# Substitutions in an antibody against a Weissella sigma-70 region 4 protein

The target was an RNA polymerase sigma-70 region 4 domain-containing protein from Weissella, and the sequence may represent just one domain of it.

Target: MAISKIFYEYFSGRYSINLKLCDITLNRLNISDATASVYNELKELINRQSETIETTLKVFPKDNQDIITKSYGKDKLTADALAKMYNTTPNHINKVRQKFTQSYKKNGGDVTSHHDILAKLH

The site was mostly helical. One side ran from R48 to Q65 and included a nonpolar stretch, V59, F60 and P61. The other, from K95 to G108, was polar and rich in lysine.

The binder was an antibody Fv, with heavy and light chains each numbered sequentially.

Starting design: VH: QVQLVQSGAEVKETGESLNISCKVSGNSFSGSNSSWVRQMPGNGLEWMGRIFDKDSETNYRPSFQGHVTISADKSTSTAYLQWRSLKASDTAMYYCARGFYYGSSSYSDNLIIIIWGQGTMVTVSS VL: EIVMTQSPLTLPVTPGAPASISCRSSQSLLGSDGDSILDWYLQKPGQSPQLLIYLASNLFSGVPDRFSGSGSGTDFTLKISRVEAEDVGVYYCMQNGEYLDFGQGTRLEIK

Computed backbone of the complex, before any changes:
């Protein structure tokens, strides 16, 4: 699982949707303890990953925060497109992305796949 | 948002033990470290040492080695600074501080210290 | 341990005037990525330190852009283009490596 998938899902808004779906599932009247445990685990994972993403962003220069947000946002802008927007090179954009990935890991970023959590329902 | 909340002010006598705390709220211990910084009355900032979240390894400024103990409790996300026997020269403000890494995994990776506790004033009378 | 030497130690400034604070390290702070591992903090009266600039020249989020940092290796400068009353306090440079070493501090005062 590439860490970049975590960033794509976070910055595209998928994590907000997934939290809402967890809440809907957890509020079902006849939910089993086993199912509730899996969805609570998923909520905790989403919250940990989200918090680490946001705290990691704090230490990036403002322009680099924008580069990261747009790289992984809904439009998934390419390094070439971002280089034109920020009057820089694609190599610089790729280095910003690499720094963010390494910083996320070093700050204890959880790399667990949501799919692996949900697979426990079987 | 991460906050550091320190234990309250202490008035102690020479020879007494003391344990002051720094609780991380909003984010558990997650790959950073906690530093302790002393500021004696009217003086500058002096780093004492740190404890790493990952392995609880400690790193002390040599002048503080053996005089203080830095520890942590991961289950409560709390770092501690401890004295077995206080000296009058321990009268100071004590800050805890934490940060986040910026950069690659190379040796030049930097922890950028952003978050400081409110401080714990320790007064030691002889 | 790296000795961090600040100059001046006291800096009286007229409101609206520029200010400049020097920091010199006893060893190069240049990292393998080319960044100089030198941060600047402000401690306002009665408050905890707060980050202003990191890695010599990066302005921390929320810090006014009248603050700037420059320098590389062993010689670093913090500048305030127009000093305001809220800028009063003690400014510290700090290196972060095997140890954390602070400069002596520069007390900025309004005269």
């Amino acid at each position: 699982m590439a860490i970049s998938k975590i960033f794509y899902e976070y910055f595209s808004g998928r994590y907000s949707i997934n939290l809402k779906l967890c809440d809907i599932t957890l509020n079902r009247l006849n939910i089993s303890d086993a199912t509730a445990s899996v969805y609570n685990e998923l909520k905790e994972l989403i919250n940990r990953q989200s918090e680490t993403i946001e705290t990691t962003l704090k230490v990036f220069p403002k322009d680099n925060q924008d580069i990261i947000t747009k790289s992984y946002g809904k439009d998934k802008l390419t390094a070439d497109a971002l280089a034109k927007m920020y009057n820089t090179t694609p190599n610089h954009i790729n280095k910003v992305r690499q720094k963010f990935t390494q910083s996320y890991k070093k700050n204890g970023g959880d790399v667990t796949s949501h799919h692996d959590i949900l697979a426990k329902l079987h | 948002q991460v906050q550091l909340v320190q234990s309250g002010a202490e008035v102690k006598e020479t020879g007494e033990s003391l344990n002051i705390s720094c609780k991380v709220s909003g984010n558990s211990f997650s790959g950073s470290n906690s530093s302790w910084v002393r500021q004696m009355p009217g003086n500058g900032l002096e780093w004492m040492g740190r404890i790493f979240d990952k392995d609880s390894e400690t790193n002390y400024r040599p002048s503080f080695q053996g005089h203080v103990t830095i520890s942590a409790d991961k289950s409560t996300s709390t770092a501690y600074l401890q004295w077995r026997s206080l000296k009058a020269s321990d009268t100071a403000m004590y800050y805890c501080a934490r940060g986040f890494y910026y950069g690659s995994s190379s040796y030049s990776d930097n922890l950028i210290i952003i978050i400081w506790g409110q401080g714990t004033m320790v007064t030691v009378s002889s | 341990e790296i000795v961090m030497t600040q100059s001046p130690l006291t800096l009286p400034v007229t409101p609206g005037a520029p200010a400049s604070i020097s920091c010199r390290s006893s060893q190069s702070l240049l990292g393998s990525d080319g960044d100089s591992i030198l941060d600047w903090y402000l401690q306002k009266p009665g408050q905890s330190p707060q980050l202003l600039i990191y890695l010599a020249s990066n302005l921390f989020s929320g810090v006014p852009d009248r603050f700037s940092g420059s320098g590389s290796g062993t010689d670093f400068t913090l500048k305030i283009s127009r000093v305001e009353a809220e800028d009063v306090g003690v400014y510290y440079c700090m290196q972060n490596g095997e140890y954390l070493d602070f400069g002596q501090g520069t007390r900025l005062e309004i005269k």

All structures and binding outcomes described here came from a prediction model, and none was measured.

## Trial 1: heavy S30→I/Y102→D/S105→G/S106→G

These substitutions were predicted to impair binding, and the model could no longer place the antibody with confidence. In CDR-H3, heavy Y102 had rested against target V59, F60, P61 and K99, while the three serines only grazed the target. Aspartate probably suited that largely nonpolar patch poorly, though the glycines may also have loosened the loop.

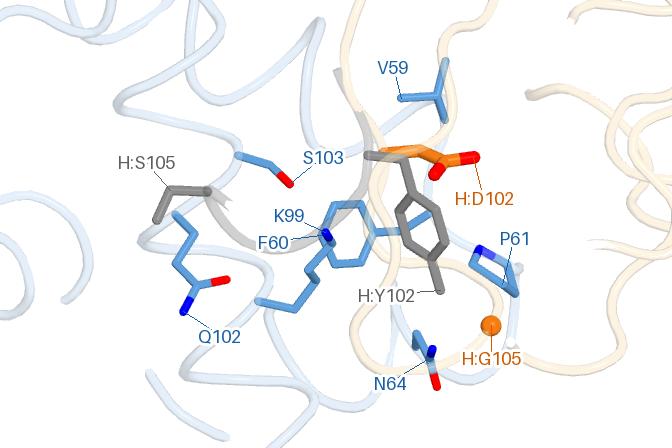
Heavy Y102→D/S105→G near target V59, F60, P61 and K99, with old side chains gray, new ones orange and target residues blue. In every panel, a dashed line is a polar contact in that particular model; the text counts only contacts that most of the models share.

## Trial 2: light D35→N

Removing this CDR-L1 charge was predicted to be deleterious. Neither aspartate nor asparagine made steady contact with the target, so the contacts offered no explanation.

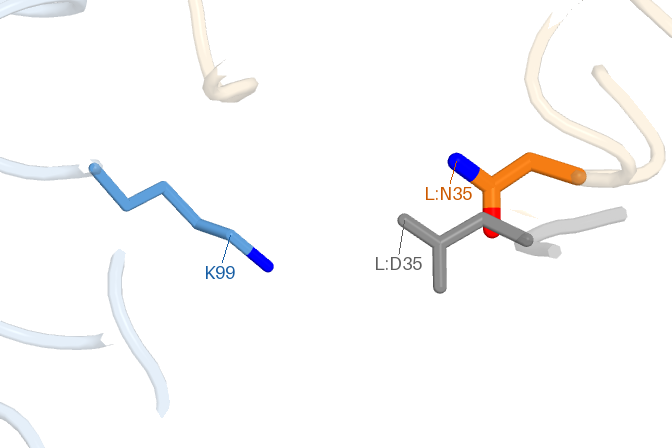
Light D35→N, shown with target K99.

## Trial 3: heavy S32→G/F100→Y

The modelled interface improved, and this became the best design so far. Heavy Y100 lay against target T55 and N107, as phenylalanine had. In CDR-H1, G32 now brushed N107, and neighboring G31 gained a backbone hydrogen bond to it. Glycine may have let that loop settle closer, but neither substitution was isolated here.

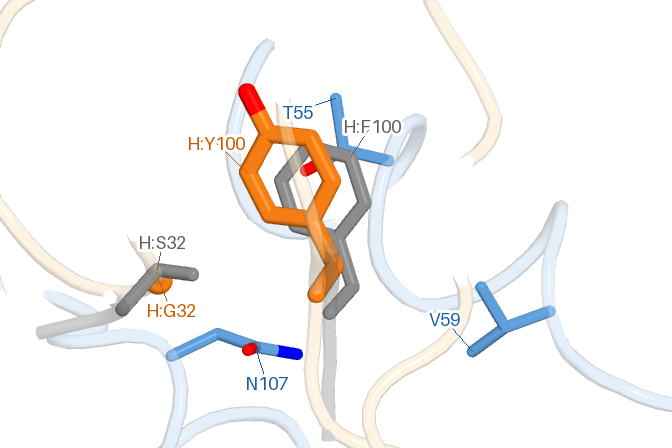
Heavy S32→G/F100→Y with target T55, V59 and N107.

## Trial 4: heavy G26→M/N27→S/S30→G/I114→V

This variant scored below the best design so far. Heavy S27 hydrogen-bonded to target E51 but lacked asparagine's packing, and M26 made no steady contact. Shortening heavy S30 and I114 weakened their contacts with target G108 and with K58 and V59, respectively. Several small packing losses may have added up.

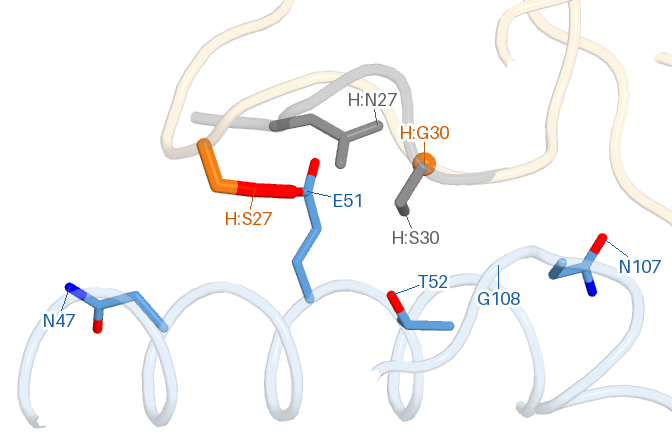
Heavy N27→S/S30→G with target E51, N107 and G108.

## Trial 5: heavy G26→A/Y102→M/D109→L/I114→L

By the model, this design was less likely to bind. Heavy A26 gained packing against target E51, but M102 kept only V59 and F60, losing P61 and K99. Heavy L109 gave up a faint contact with target K106, and L114 lost K58. A flexible methionine may cover the nonpolar patch less well than a ring.

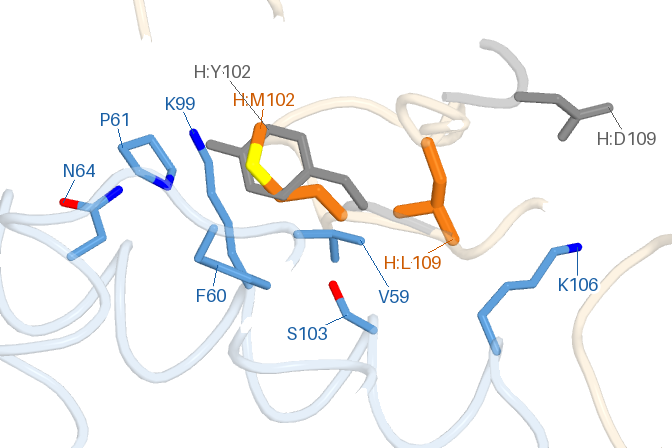
Heavy Y102→M/D109→L with target V59, F60, P61 and K106.

## Trial 6: heavy G103→V

This single CDR-H3 substitution was predicted to be strongly beneficial and was carried forward. Valine kept glycine's backbone hydrogen bond to target S103 and added packing against Q102 and S103. Heavy S104 traded its hydrogen bond to target Q102 for a backbone one to K99, while heavy Y102 stopped packing against K99. The branched side chain probably filled space against the helix and stiffened the loop.

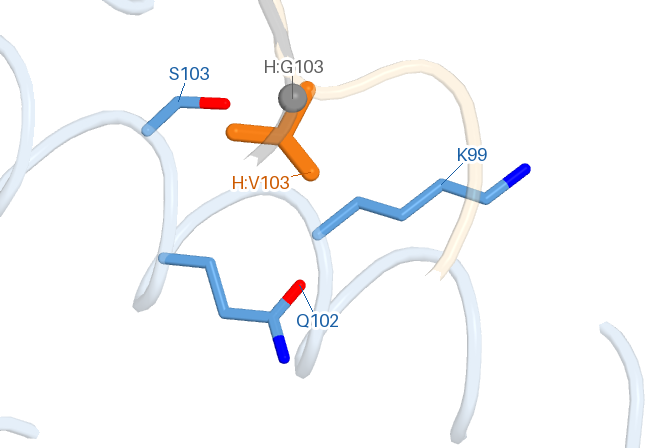
Heavy G103→V with target K99, Q102 and S103.

## Trial 7: heavy S30→T/Y100→F/V103→G and light F60→Y

The modelled interface deteriorated sharply. Heavy T30 and F100 kept their predecessors' contacts, while light Y60, in CDR-L2, only skimmed target K58, where phenylalanine had packed. Heavy G103 lost valine's packing, and the bonds from heavy S104 to target K99 and heavy D109 to target K106 disappeared. Given trial 6, losing valine was the likeliest cause.

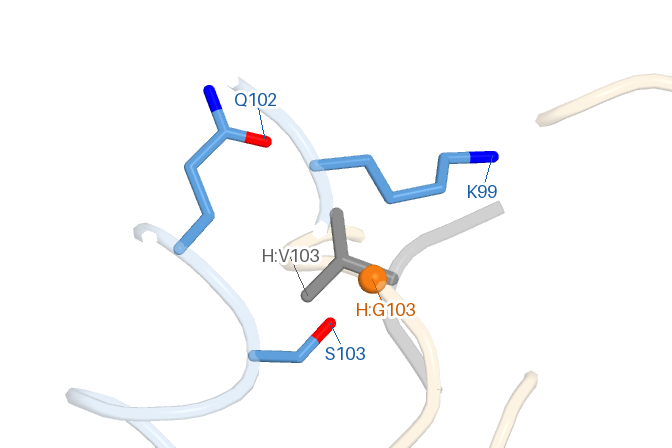
Heavy V103→G with target K99, Q102 and S103.

## Trial 8: heavy S28→R/Y100→W/Y101→A/Y102→S

This combination scored far below the best design so far, with no reliable binding position. Heavy S28 had been marginal, but the three CDR-H3 tyrosines had spanned the site, from target T55 and V59–P61 to K106 and N107. Removing two rings and enlarging the third plausibly dismantled that surface.

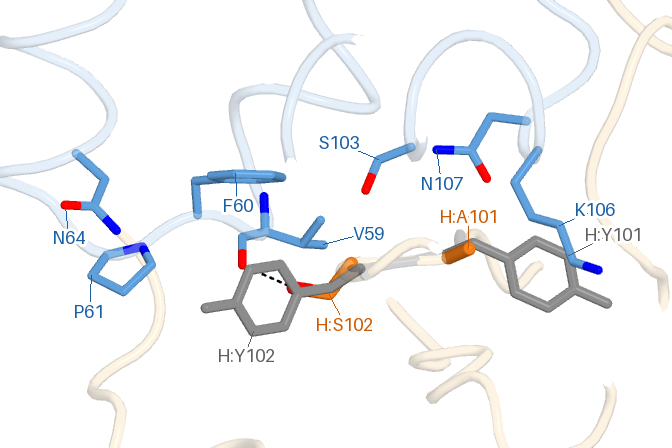
Heavy Y101→A/Y102→S with target V59, F60, P61, K106 and N107.

## Trial 9: heavy S34→I/S106→D/L111→I and light D35→N

Together these were predicted to improve binding, and all were kept, including the light substitution that had scored lower alone. Only heavy D106, in CDR-H3, reached the target, grazing Q102. Elsewhere, heavy V103 gained packing against target K106, and light Y54 gained packing against target F60 and a hydrogen bond to Q65, though it lost one to V59. The benefit may have been indirect.

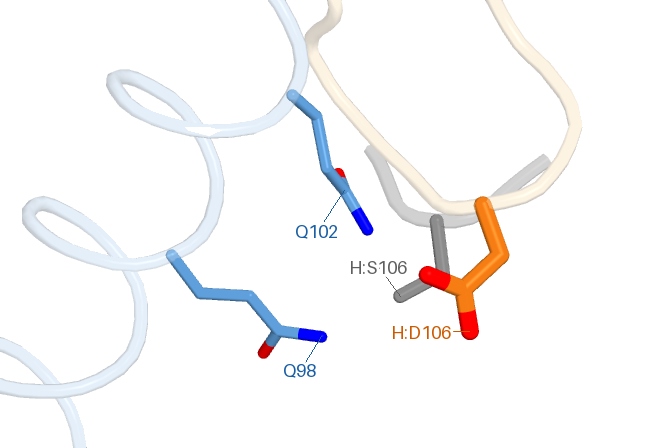
Heavy S106→D with target Q98 and Q102.

## Trial 10: heavy G26→R/N27→Y/K54→Q/Y102→W

The model rated this design less likely to bind. Heavy Y27 added packing against target N47, R48 and E51, and W102 kept tyrosine's contacts, but R26 and Q54 (CDR-H2) lost faint ones. Hydrogen bonds to target K99, Q65 and K62 disappeared, although heavy D106 gained a salt bridge to K99. The larger side chains may have shifted the fit.

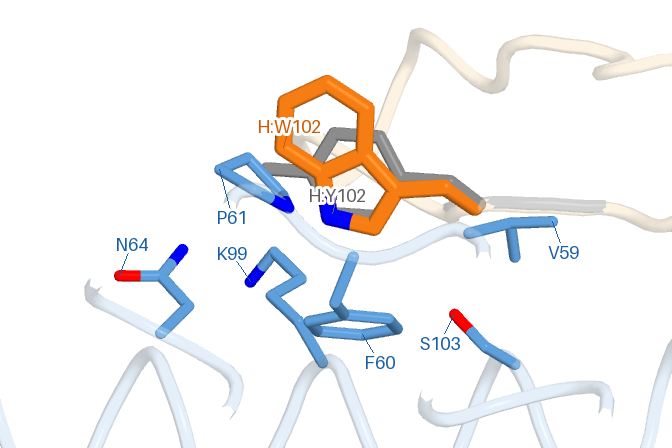
Heavy Y102→W with target V59, F60 and P61.

## Trial 11: heavy Y100→F/Y102→H

The pair was predicted to be deleterious. Heavy F100 lost tyrosine's contact with target V59, H102 lost P61, and V103 no longer packed against K106. Histidine, being smaller and more polar, may have covered the patch poorly, though the two effects were not separated here.

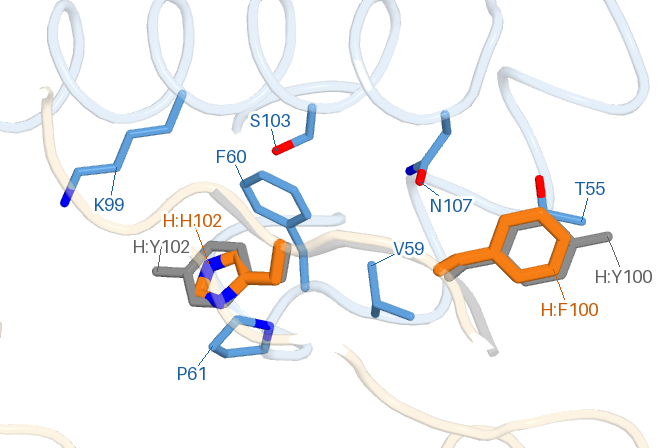
Heavy Y100→F/Y102→H with target T55, V59, F60, P61 and N107.

## Trial 12: heavy N27→T/S30→R/Y100→Q/Y101→F

Predicted binding fell steeply. Heavy Q100 lost target T55 and V59, and F101 kept its backbone bond to N107 but stopped packing there. Heavy R30 formed a salt bridge with target D110 yet sat near the like-charged R48, while T27 remained marginal. Lost ring packing and charge repulsion could both have contributed.

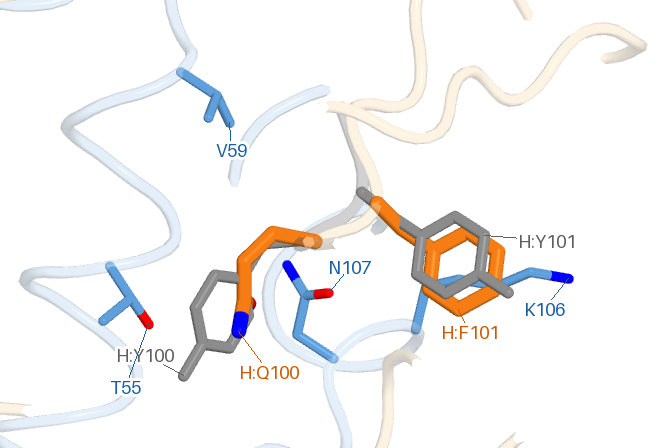
Heavy Y100→Q/Y101→F with target T55, V59, K106 and N107.

## Trial 13: heavy N33→S/F52→Y and light I37→N/A56→G

This set scored above the best design so far and replaced it. None of these positions, in the first and second CDRs of each chain, steadily touched the target before or after. However, light L55 gained packing against target P61, light N58 packed against K62, and light L59 made a backbone hydrogen bond to K62. The substitutions may have helped CDR-L2 settle into place.

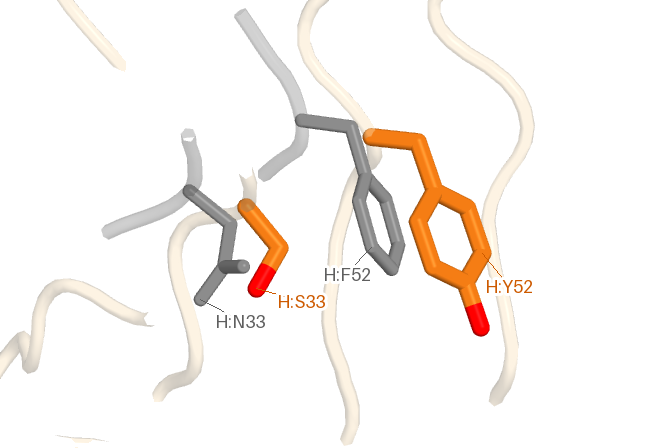
Heavy N33→S/F52→Y, with no target residue close enough to be drawn.

## Trial 14: heavy N27→H/G32→Y/V103→L and light F60→D

These substitutions were predicted to impair binding severely. Heavy H27 lost target E51, and Y32 lost glycine's faint contacts with K106 and N107. Heavy L103 kept valine's contacts, and light D60 replaced packing against target K58 with a salt bridge. An exposed charge pair may be a poor trade for a ring, but no single cause stood out.

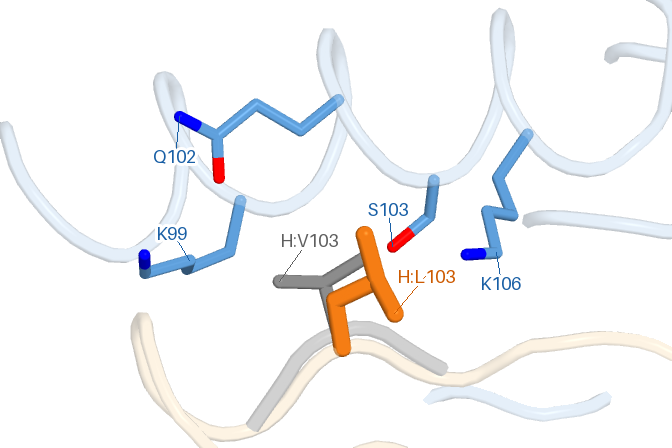
Heavy V103→L with target K99, Q102, S103 and K106.

## Trial 15: heavy Y100→E

With this substitution alone, the modelled interface deteriorated greatly. Glutamate still touched target T55 and N107 but lost V59, and heavy V2 and N27 came away from E51. Placing a charge among these uncharged target residues was probably costly, as was losing the ring.

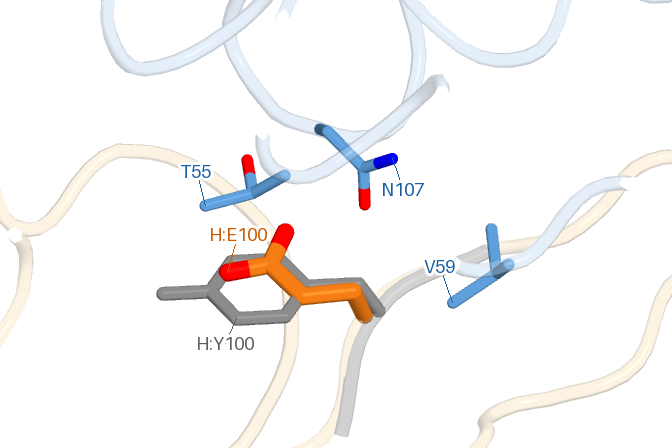
Heavy Y100→E with target T55, V59 and N107.

## Trial 16: heavy Y100→F

Dropping the hydroxyl was predicted to be neutral, and tyrosine stayed. Phenylalanine kept target T55 and N107 and, like glutamate, lost V59. That contact therefore seemed dispensable, and the ring more important. By inference, histidine was the likelier cause of the decline in trial 11.

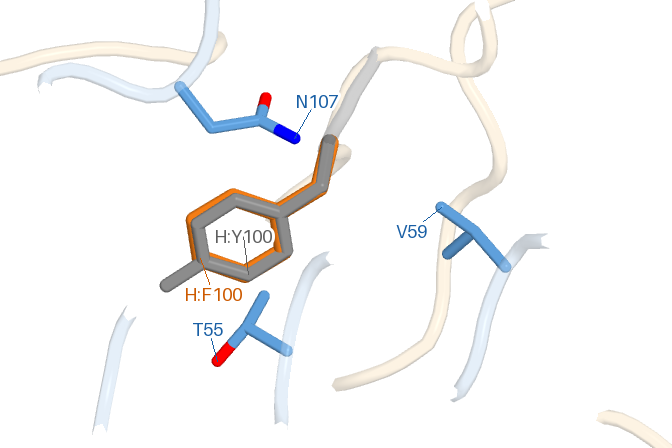
Heavy Y100→F with target T55, V59 and N107.

## What this target wants from a binder

The best design overall came from trial 13 and also carried the substitutions of trials 3, 6 and 9. It scored far above the start, with a confidently predicted interface.

Final design: VH: QVQLVQSGAEVKETGESLNISCKVSGNSFSGGSISWVRQMPGNGLEWMGRIYDKDSETNYRPSFQGHVTISADKSTSTAYLQWRSLKASDTAMYYCARGYYYVSSDYSDNIIIIIWGQGTMVTVSS VL: EIVMTQSPLTLPVTPGAPASISCRSSQSLLGSDGNSNLDWYLQKPGQSPQLLIYLGSNLFSGVPDRFSGSGSGTDFTLKISRVEAEDVGVYYCMQNGEYLDFGQGTRLEIK

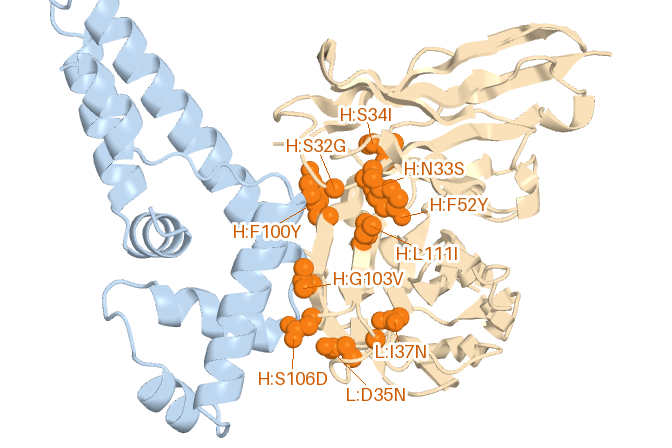
The final complex, with the target pale blue, the binder pale orange and side chains that differ from the start as orange spheres.

The predictions favored an aromatic CDR-H3 bridging both sides of the site. Heavy 100 accepted tyrosine or phenylalanine against target T55 and N107. Heavy Y101 covered K106 and N107, and Y102 covered V59–P61. Every variant replacing either scored lower, though always alongside other substitutions. The clearest single gain was the small, branched valine at heavy 103, against target Q102 and S103.

Around that core, the favored design paired heavy D109 with target K106 and kept small or modest CDR-H1 side chains near E51 and G108. Light Y54 and CDR-L2 held target K58–Q65 through packing and hydrogen bonds, with light F60 against K58.

The predictions argued against glutamate at heavy 100 and glycine at heavy 103 and, less certainly, against stripping out interface rings or adding bulk to CDR-H1. A new salt bridge was no guarantee of a better predicted interface.